The target was a CHRD domain-containing protein from Cytophagales, possibly just one domain of it.

Target sequence: MQKSLKKFTVLVIAALATVGMQSCEIEGPDQDDIVKYQATINSQNTVPRSTSSAQGSASLEYNKTTRMLTYNVTYQGLVPTAGHIHKAQPAWETGPVVIPFNNVGTSPITGSMQLDNELETLLRLGNLYINLHTAQYPAGEIRGQVLPVPINEP

Starting minibinder sequence: DREERLFEEFKRLARRLGLDISDEDLREIMREMREAFRKAREEGGSSEDYQELLLEFTRYLQKKYGLDSESIEQLLVYMRFLIWRNYREELQ

Folding the sequences together gives this model.
């Protein structure tokens, strides 16, 4: 039995309507240009696995037009000595640092970086991870994969 | 049961992405992905082989269902993570 194809309505690009005394629409990122990412950061994902009970989370936004990744990382229960975004291929292994964090001893850790084509692809395909290091766990105390937030997330 | 819980997460994710895919088809996708990644893992595939597998599944499913490429890709990215997490839990 053939399934009916569900046609998605193409978003009509809203032309800026010039209607009388309106407040100006401020030029900002198109909603279709922002992709949201998140990470759940804990010892379950570390390689090798740590026994830490520390926890963290991240909210990230990627602007496809400017290629800017913006991140906000929070943590509790550890004092990081270093923190980074790493790439890993395959995604469950470990790999080199691609974005080093500043001021890791203060939560939240915030920052931004413009991505090249390689990093944009790795971000999109779930091959980036956040790792927070301590003296006790120099290979990483807690780790979280950077994963997209589903499009229909309310 | 661990495998049924994995399928329920996969189903819930597909619904959140707005994908009109039957439970039967979702189970088959899950089975095919688990087998493909198990084989690649055991046969020592390169990191590029893992990415190629994910992209090939994405293109196949986008064509089969005529669906938005971003939603299908996100489904498969999450599914790969869920499969890996489940595998790590089995090793304990």

Nothing was measured in the lab: every structure was computed, and every effect was judged from a prediction of the interface.

## Step 1: D25K

The D25K variant's predicted grip on the target was no tighter or looser than the starting design's. Position 25 lay in the binder's second helix, and neither aspartate nor lysine made lasting contact with the target from there. Reversing the charge probably mattered little because there was no partner nearby to attract or repel. The starting design remained the best design so far.

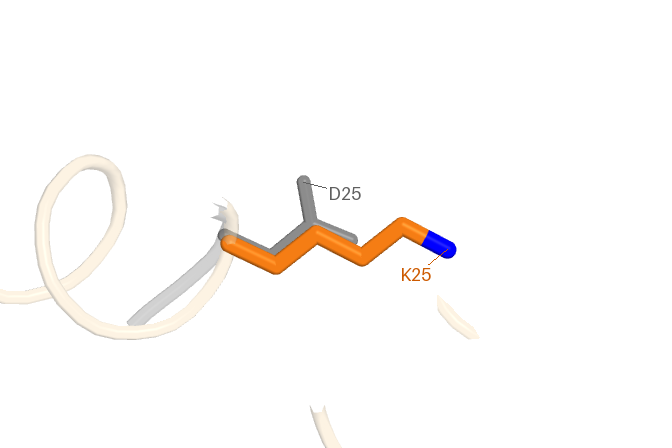
Close-up of D25K, with the old side chain in gray and the new one in orange; target residues, blue in these views, were too distant to be drawn here. Here and below, any dashes link polar atoms that lie close in one sampled model; some don't hold up in repeat predictions, and the text doesn't count them.

## Step 2: W84Y

Computed binding strength for the W84Y variant seemed level with the best design so far. In the binder's fourth helix, W84 had rested against target N45 and W92. The smaller tyrosine kept W92 but no longer reached N45. An aromatic ring with a polar group was apparently an adequate substitute in this setting, but it brought no gain, and the tryptophan stayed.

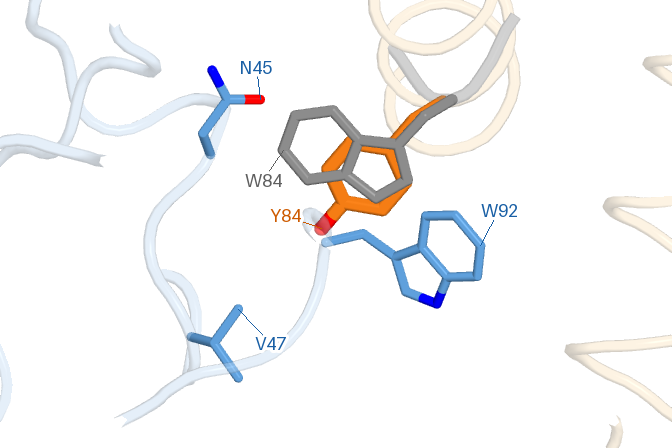
Close-up of W84Y with target N45, V47 and W92.

## Step 3: Q51L

Q51L was predicted to be neutral for binding. Q51, in the binder's third helix, had formed a hydrogen bond with target Q89. Leucine could not make that bond and lay against target L125 instead, while elsewhere binder E89 picked up a salt bridge with target R49. The new contacts may have roughly offset the lost one. The replacement was not kept.

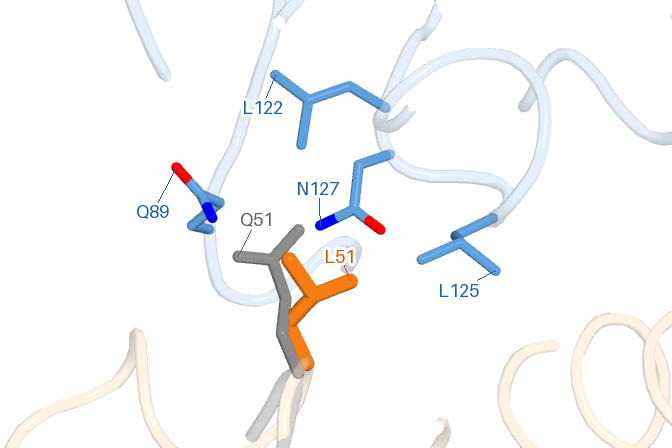
Close-up of Q51L with target Q89, L122, L125 and N127.

## Step 4: V77A and R80K

With V77A and R80K together, the modelled grip on the target was tighter than before. Both positions lay in the binder's fourth helix, facing target L125. Alanine at 77 touched L125, as valine had. Lysine at 80 kept the arginine's hydrogen bonds to the backbone of L125 and to target N127, but gave up its contact with target W92. Nearby, binder W84 gained a contact with target Q145, and binder E73 stopped nestling against target R124 and L125.

Both new side chains were smaller, which may have let the helix settle more comfortably while its hydrogen bonds stayed in place. Neither replacement was tried alone, so the credit belonged to the pair. Both were carried forward in the new best design so far.

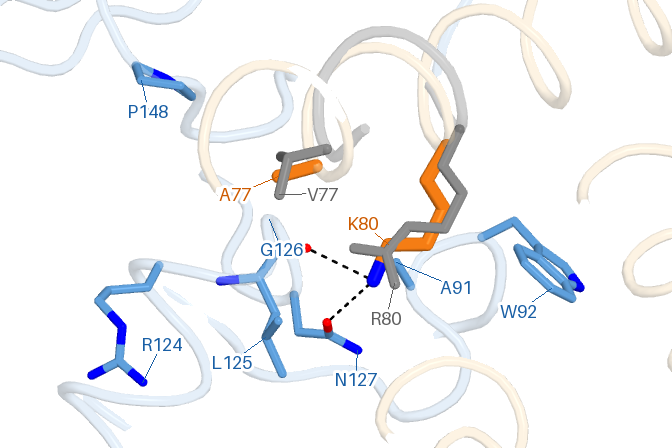
Close-up of V77A and R80K with target residues including W92, R124, L125, N127 and P148.

## Step 5: W84F

Predicted binding strength for the W84F variant was far lower than for the best design so far. By now binder W84 touched target N45, W92 and Q145, and phenylalanine held on to W92 alone. The binder also shifted on the target. Its A77 came against target P148, but its A40 lost target W92, its S47 lost target P90, and its E70 lost a salt bridge with target K64.

Smaller size was not a full explanation, since tyrosine had been tolerated in step 2. Tryptophan and tyrosine both carry a hydrogen-bonding group that phenylalanine lacks, which might suit a site bordered by asparagine and glutamine, although no such bond was seen. The tryptophan might also have become more important after step 4. It was retained.

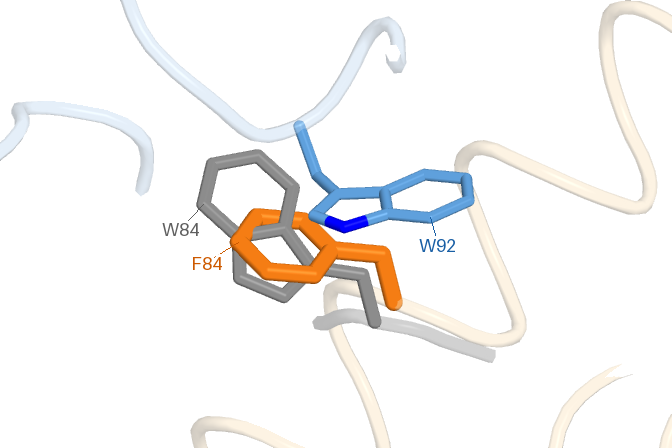
Close-up of W84F with target W92.

## Step 6: W84Y and R88I

The combination of W84Y and R88I was strongly unfavorable for predicted binding. The variant could not be placed on the target with any certainty, so its contacts could not be read. Previously, binder W84 had met target N45, W92 and Q145. Binder R88, a turn further along the fourth helix, had donated a hydrogen bond to the backbone of target T46, despite lying near the like-charged target R49.

Isoleucine's side chain could not supply that bond, and the harmlessness of W84Y in step 2 cast suspicion on R88I. That earlier test had been made on a different design, however, so either replacement or both could have been responsible. Neither was kept.

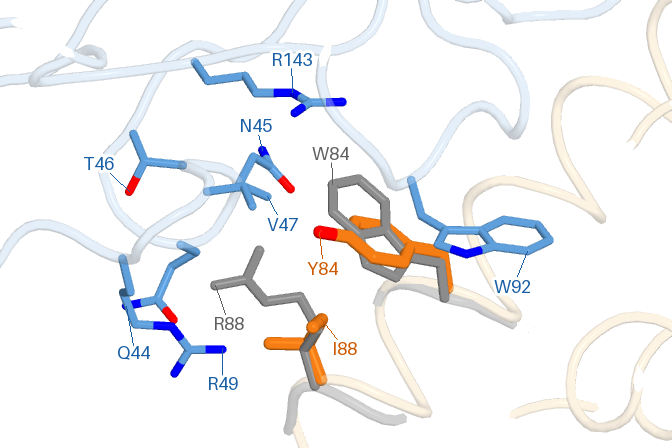
Close-up of W84Y and R88I, laid onto the earlier design's pose, with target residues including N45, T46, R49 and W92.

## Step 7: Y50M

The Y50M variant was expected to hold the target about as tightly as before. Y50, in the binder's third helix, had leaned on target W92, and methionine did the same. Its long, flexible, sulfur-containing side chain is a common partner for aromatic rings, which may be why it could stand in for tyrosine. With nothing gained, Y50 stayed.

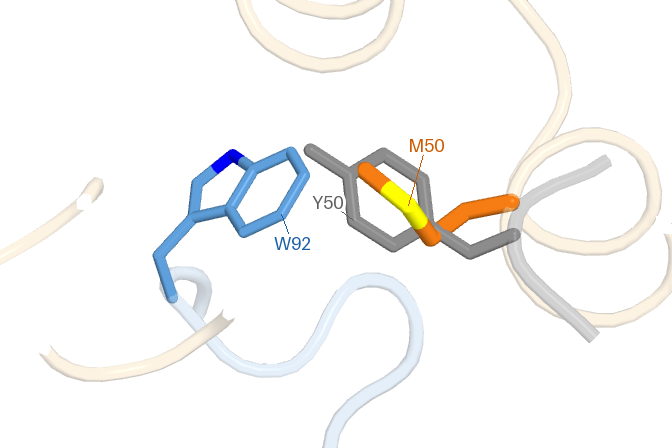
Close-up of Y50M with target W92.

## Step 8: Y50L

Modelled binding strength for the Y50L variant seemed lower than for the best design so far. Leucine still touched target W92, as tyrosine had, but binder A40 lost its own contact with that tryptophan. A new hydrogen bond from binder R88 to the backbone of target Q44 did not make up the difference. Since methionine had been tolerated, the likely problem was shape: the shorter, branched leucine may have fitted the broad face of W92 less well than a flat ring or a pliable chain. The replacement was dropped.

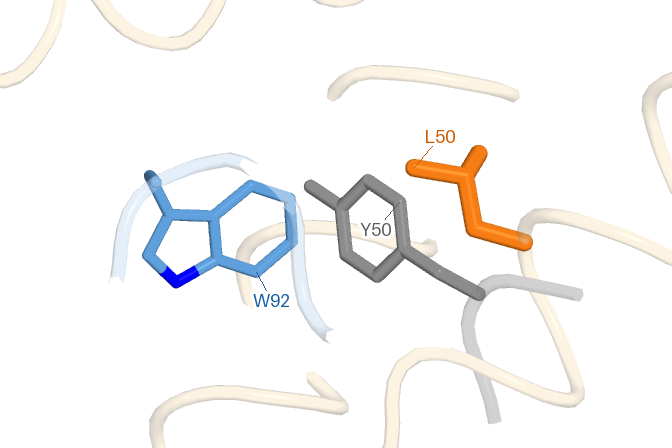
Close-up of Y50L with target W92.

## Step 9: L17F

L17F was favorable for predicted binding. From the binder's first helix, L17 had reached only target P150. Phenylalanine spread along the same target loop, covering P148, V149 and P150, and the neighboring binder R16 gained a backbone-to-backbone hydrogen bond with target I151. Aromatic rings stack well against proline, so the larger side chain probably made better use of this nonpolar stretch and may have steadied the loop. L17F joined V77A and R80K in the best design so far.

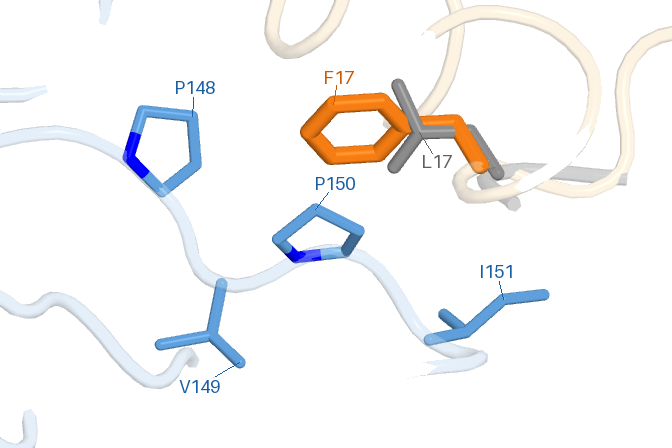
Close-up of L17F with target P148, V149, P150 and I151.

## Step 10: R15K and E56L

With R15K and E56L, the computed grip on the target was essentially unchanged. Position 15, in the binder's first helix, hydrogen-bonded to target N152 through its backbone, an interaction that lysine preserved. Position 56, in the third helix, had no persistent partner on the target as either glutamate or leucine. A salt bridge appeared between binder E89 and target R49, without evident benefit. Neither replacement was carried forward.

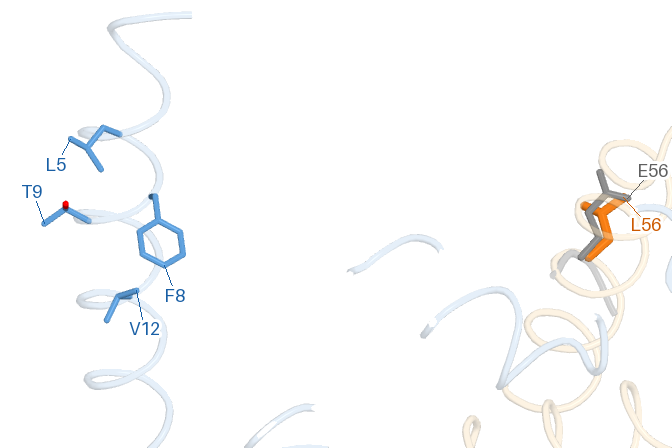
Close-up of E56L with target L5, F8, T9 and V12.

## Step 11: Y78Q and K80L

For the variant carrying Y78Q and K80L, predicted binding strength fell far below that of the best design so far. Both replacements were in the binder's fourth helix. Glutamine at 78 kept the tyrosine's contacts with target L147 and P148 and added a hydrogen bond to the P148 backbone. Leucine at 80 touched target W92 but lost the lysine's hydrogen bonds to target N127 and the backbone of target L125. Binder A77 also came away from L125.

Removing the polar anchor at 80 was a plausible cause, because leucine's side chain has nothing to offer those hydrogen-bond partners. The loss of the ring at 78 could also have contributed, and the two effects were not separated. Both replacements were discarded.

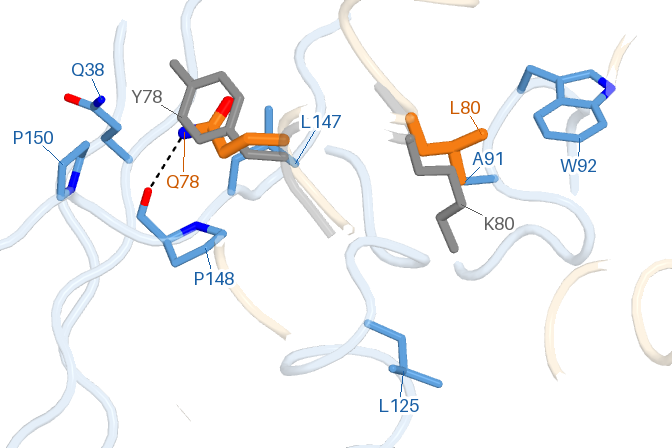
Close-up of Y78Q and K80L with target residues including W92, L125, L147 and P148.

## Step 12: Q51D

Q51D improved predicted binding. In the best design so far, binder Q51 lay against target L125, and aspartate did likewise, so the contacts did not explain the gain. A shorter side chain or a negative charge might have suited this spot, where leucine had made no difference in the starting design, but no new salt bridge or hydrogen bond appeared. Q51D was carried forward alongside L17F, V77A and R80K.

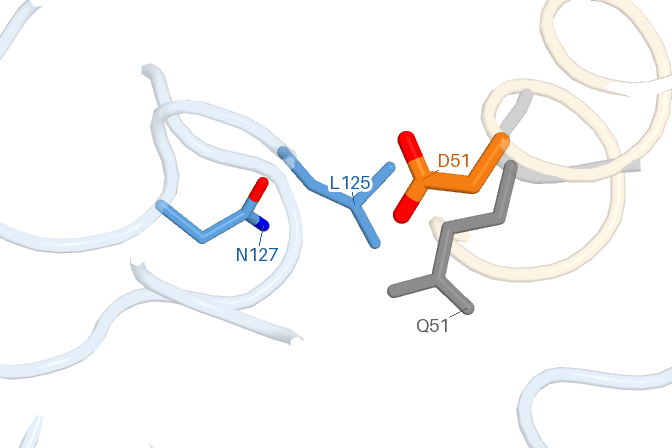
Close-up of Q51D with target L125 and N127.

## Step 13: E56D

The E56D variant's modelled grip was neither tighter nor looser than before. The replacement shortened an acidic side chain in the binder's third helix, and neither form engaged the target consistently. Together with step 10, this suggested that position 56 had little bearing on the interface. E56 stayed.

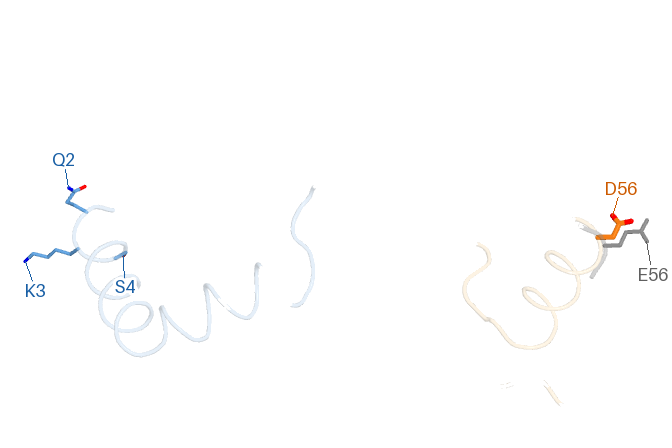
Close-up of E56D with target Q2, K3 and S4.

## Step 14: R59E

Expected binding strength for the R59E variant was on a par with the best design so far. R59, in the binder's third helix, had no regular contact with the target, and glutamate only grazed target V10. With no charged partner engaged, the switch from positive to negative apparently had little to act on. It was not kept.

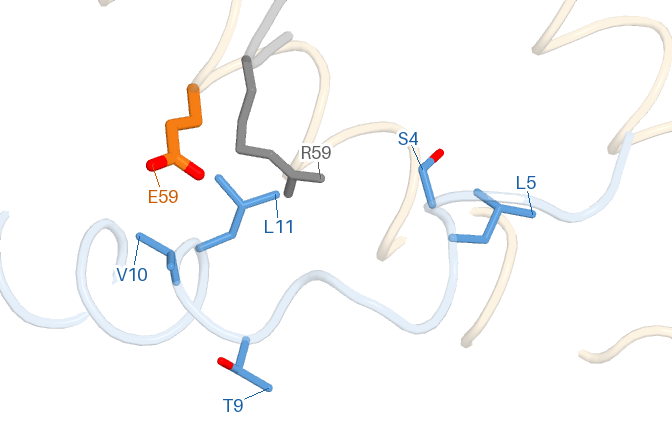
Close-up of R59E with target S4, L5, T9, V10 and L11.

## Step 15: E73P

E73P was predicted to be highly unfavorable for binding. Binder E73 had lain against target R124 and formed a salt bridge with it. Proline lost hold of the target altogether, and further along the fourth helix, binder W84 lost target Q145. Besides removing the charge, proline lacks the backbone NH that a helix uses for hydrogen bonding, so it may have distorted the helix that carried much of the interface. The two explanations could not be told apart, and E73 was retained.

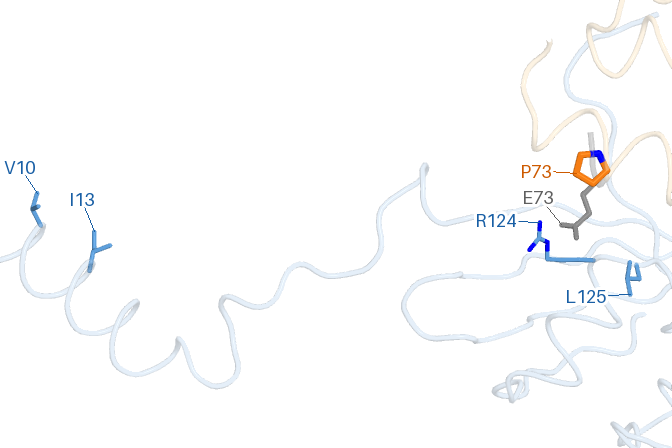
Close-up of E73P with target V10, I13, R124 and L125.

## Step 16: L55Y

The L55Y variant's predicted hold on the target was much the same as before. Neither leucine nor tyrosine at this position in the binder's third helix found a stable partner on the target, so the added ring presumably had no useful surface to cover. The replacement was not adopted.

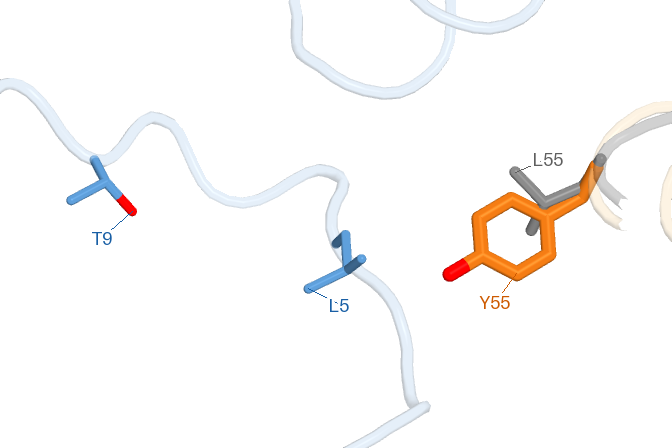
Close-up of L55Y with target L5 and T9.

## The final design

The best design overall came from step 12 and carried L17F, Q51D, V77A and R80K. It was predicted to bind far better than the starting design, and its interface was modelled with confidence.

Final sequence: DREERLFEEFKRLARRFGLDISDEDLREIMREMREAFRKAREEGGSSEDYDELLLEFTRYLQKKYGLDSESIEQLLAYMKFLIWRNYREELQ

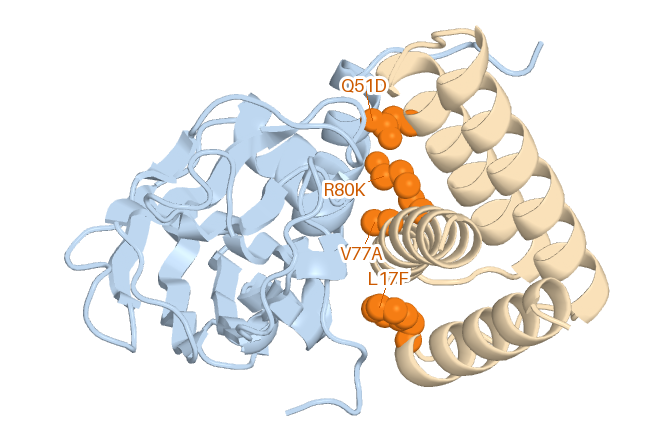
The whole final complex, with the target in pale blue, the binder in pale orange and the side chains that differ from the start as orange spheres.

## What the target wanted from a binder

The predictions favored an intact fourth helix as the core of the interface. Along it, the best design placed acidic E73 against target R124, small A77 against target L125, and K80 where it could donate hydrogen bonds to target N127 and the L125 backbone, with the last two favored as a pair. Binder Y78 and F81 covered target L147 and its neighbors, though neither was tested alone. Tryptophan was the safest choice at 84, spanning target N45, W92 and Q145, and binder R88 bonded to the target backbone from Q44 to T46.

Outside that helix, the predictions favored an aromatic ring at binder position 17 for the target's P148 to P150 loop, tyrosine or methionine at 50 against target W92, and aspartate at 51, for reasons that remained unclear. They disfavored proline at 73, phenylalanine at 84 and leucine at 50, as well as both pairs of replacements that put a nonpolar residue in place of the hydrogen-bond donor at 80 or 88. The replacements tried at binder positions 15, 25, 55, 56 and 59, whose side chains had little or no contact with the target, left predicted binding about where it was.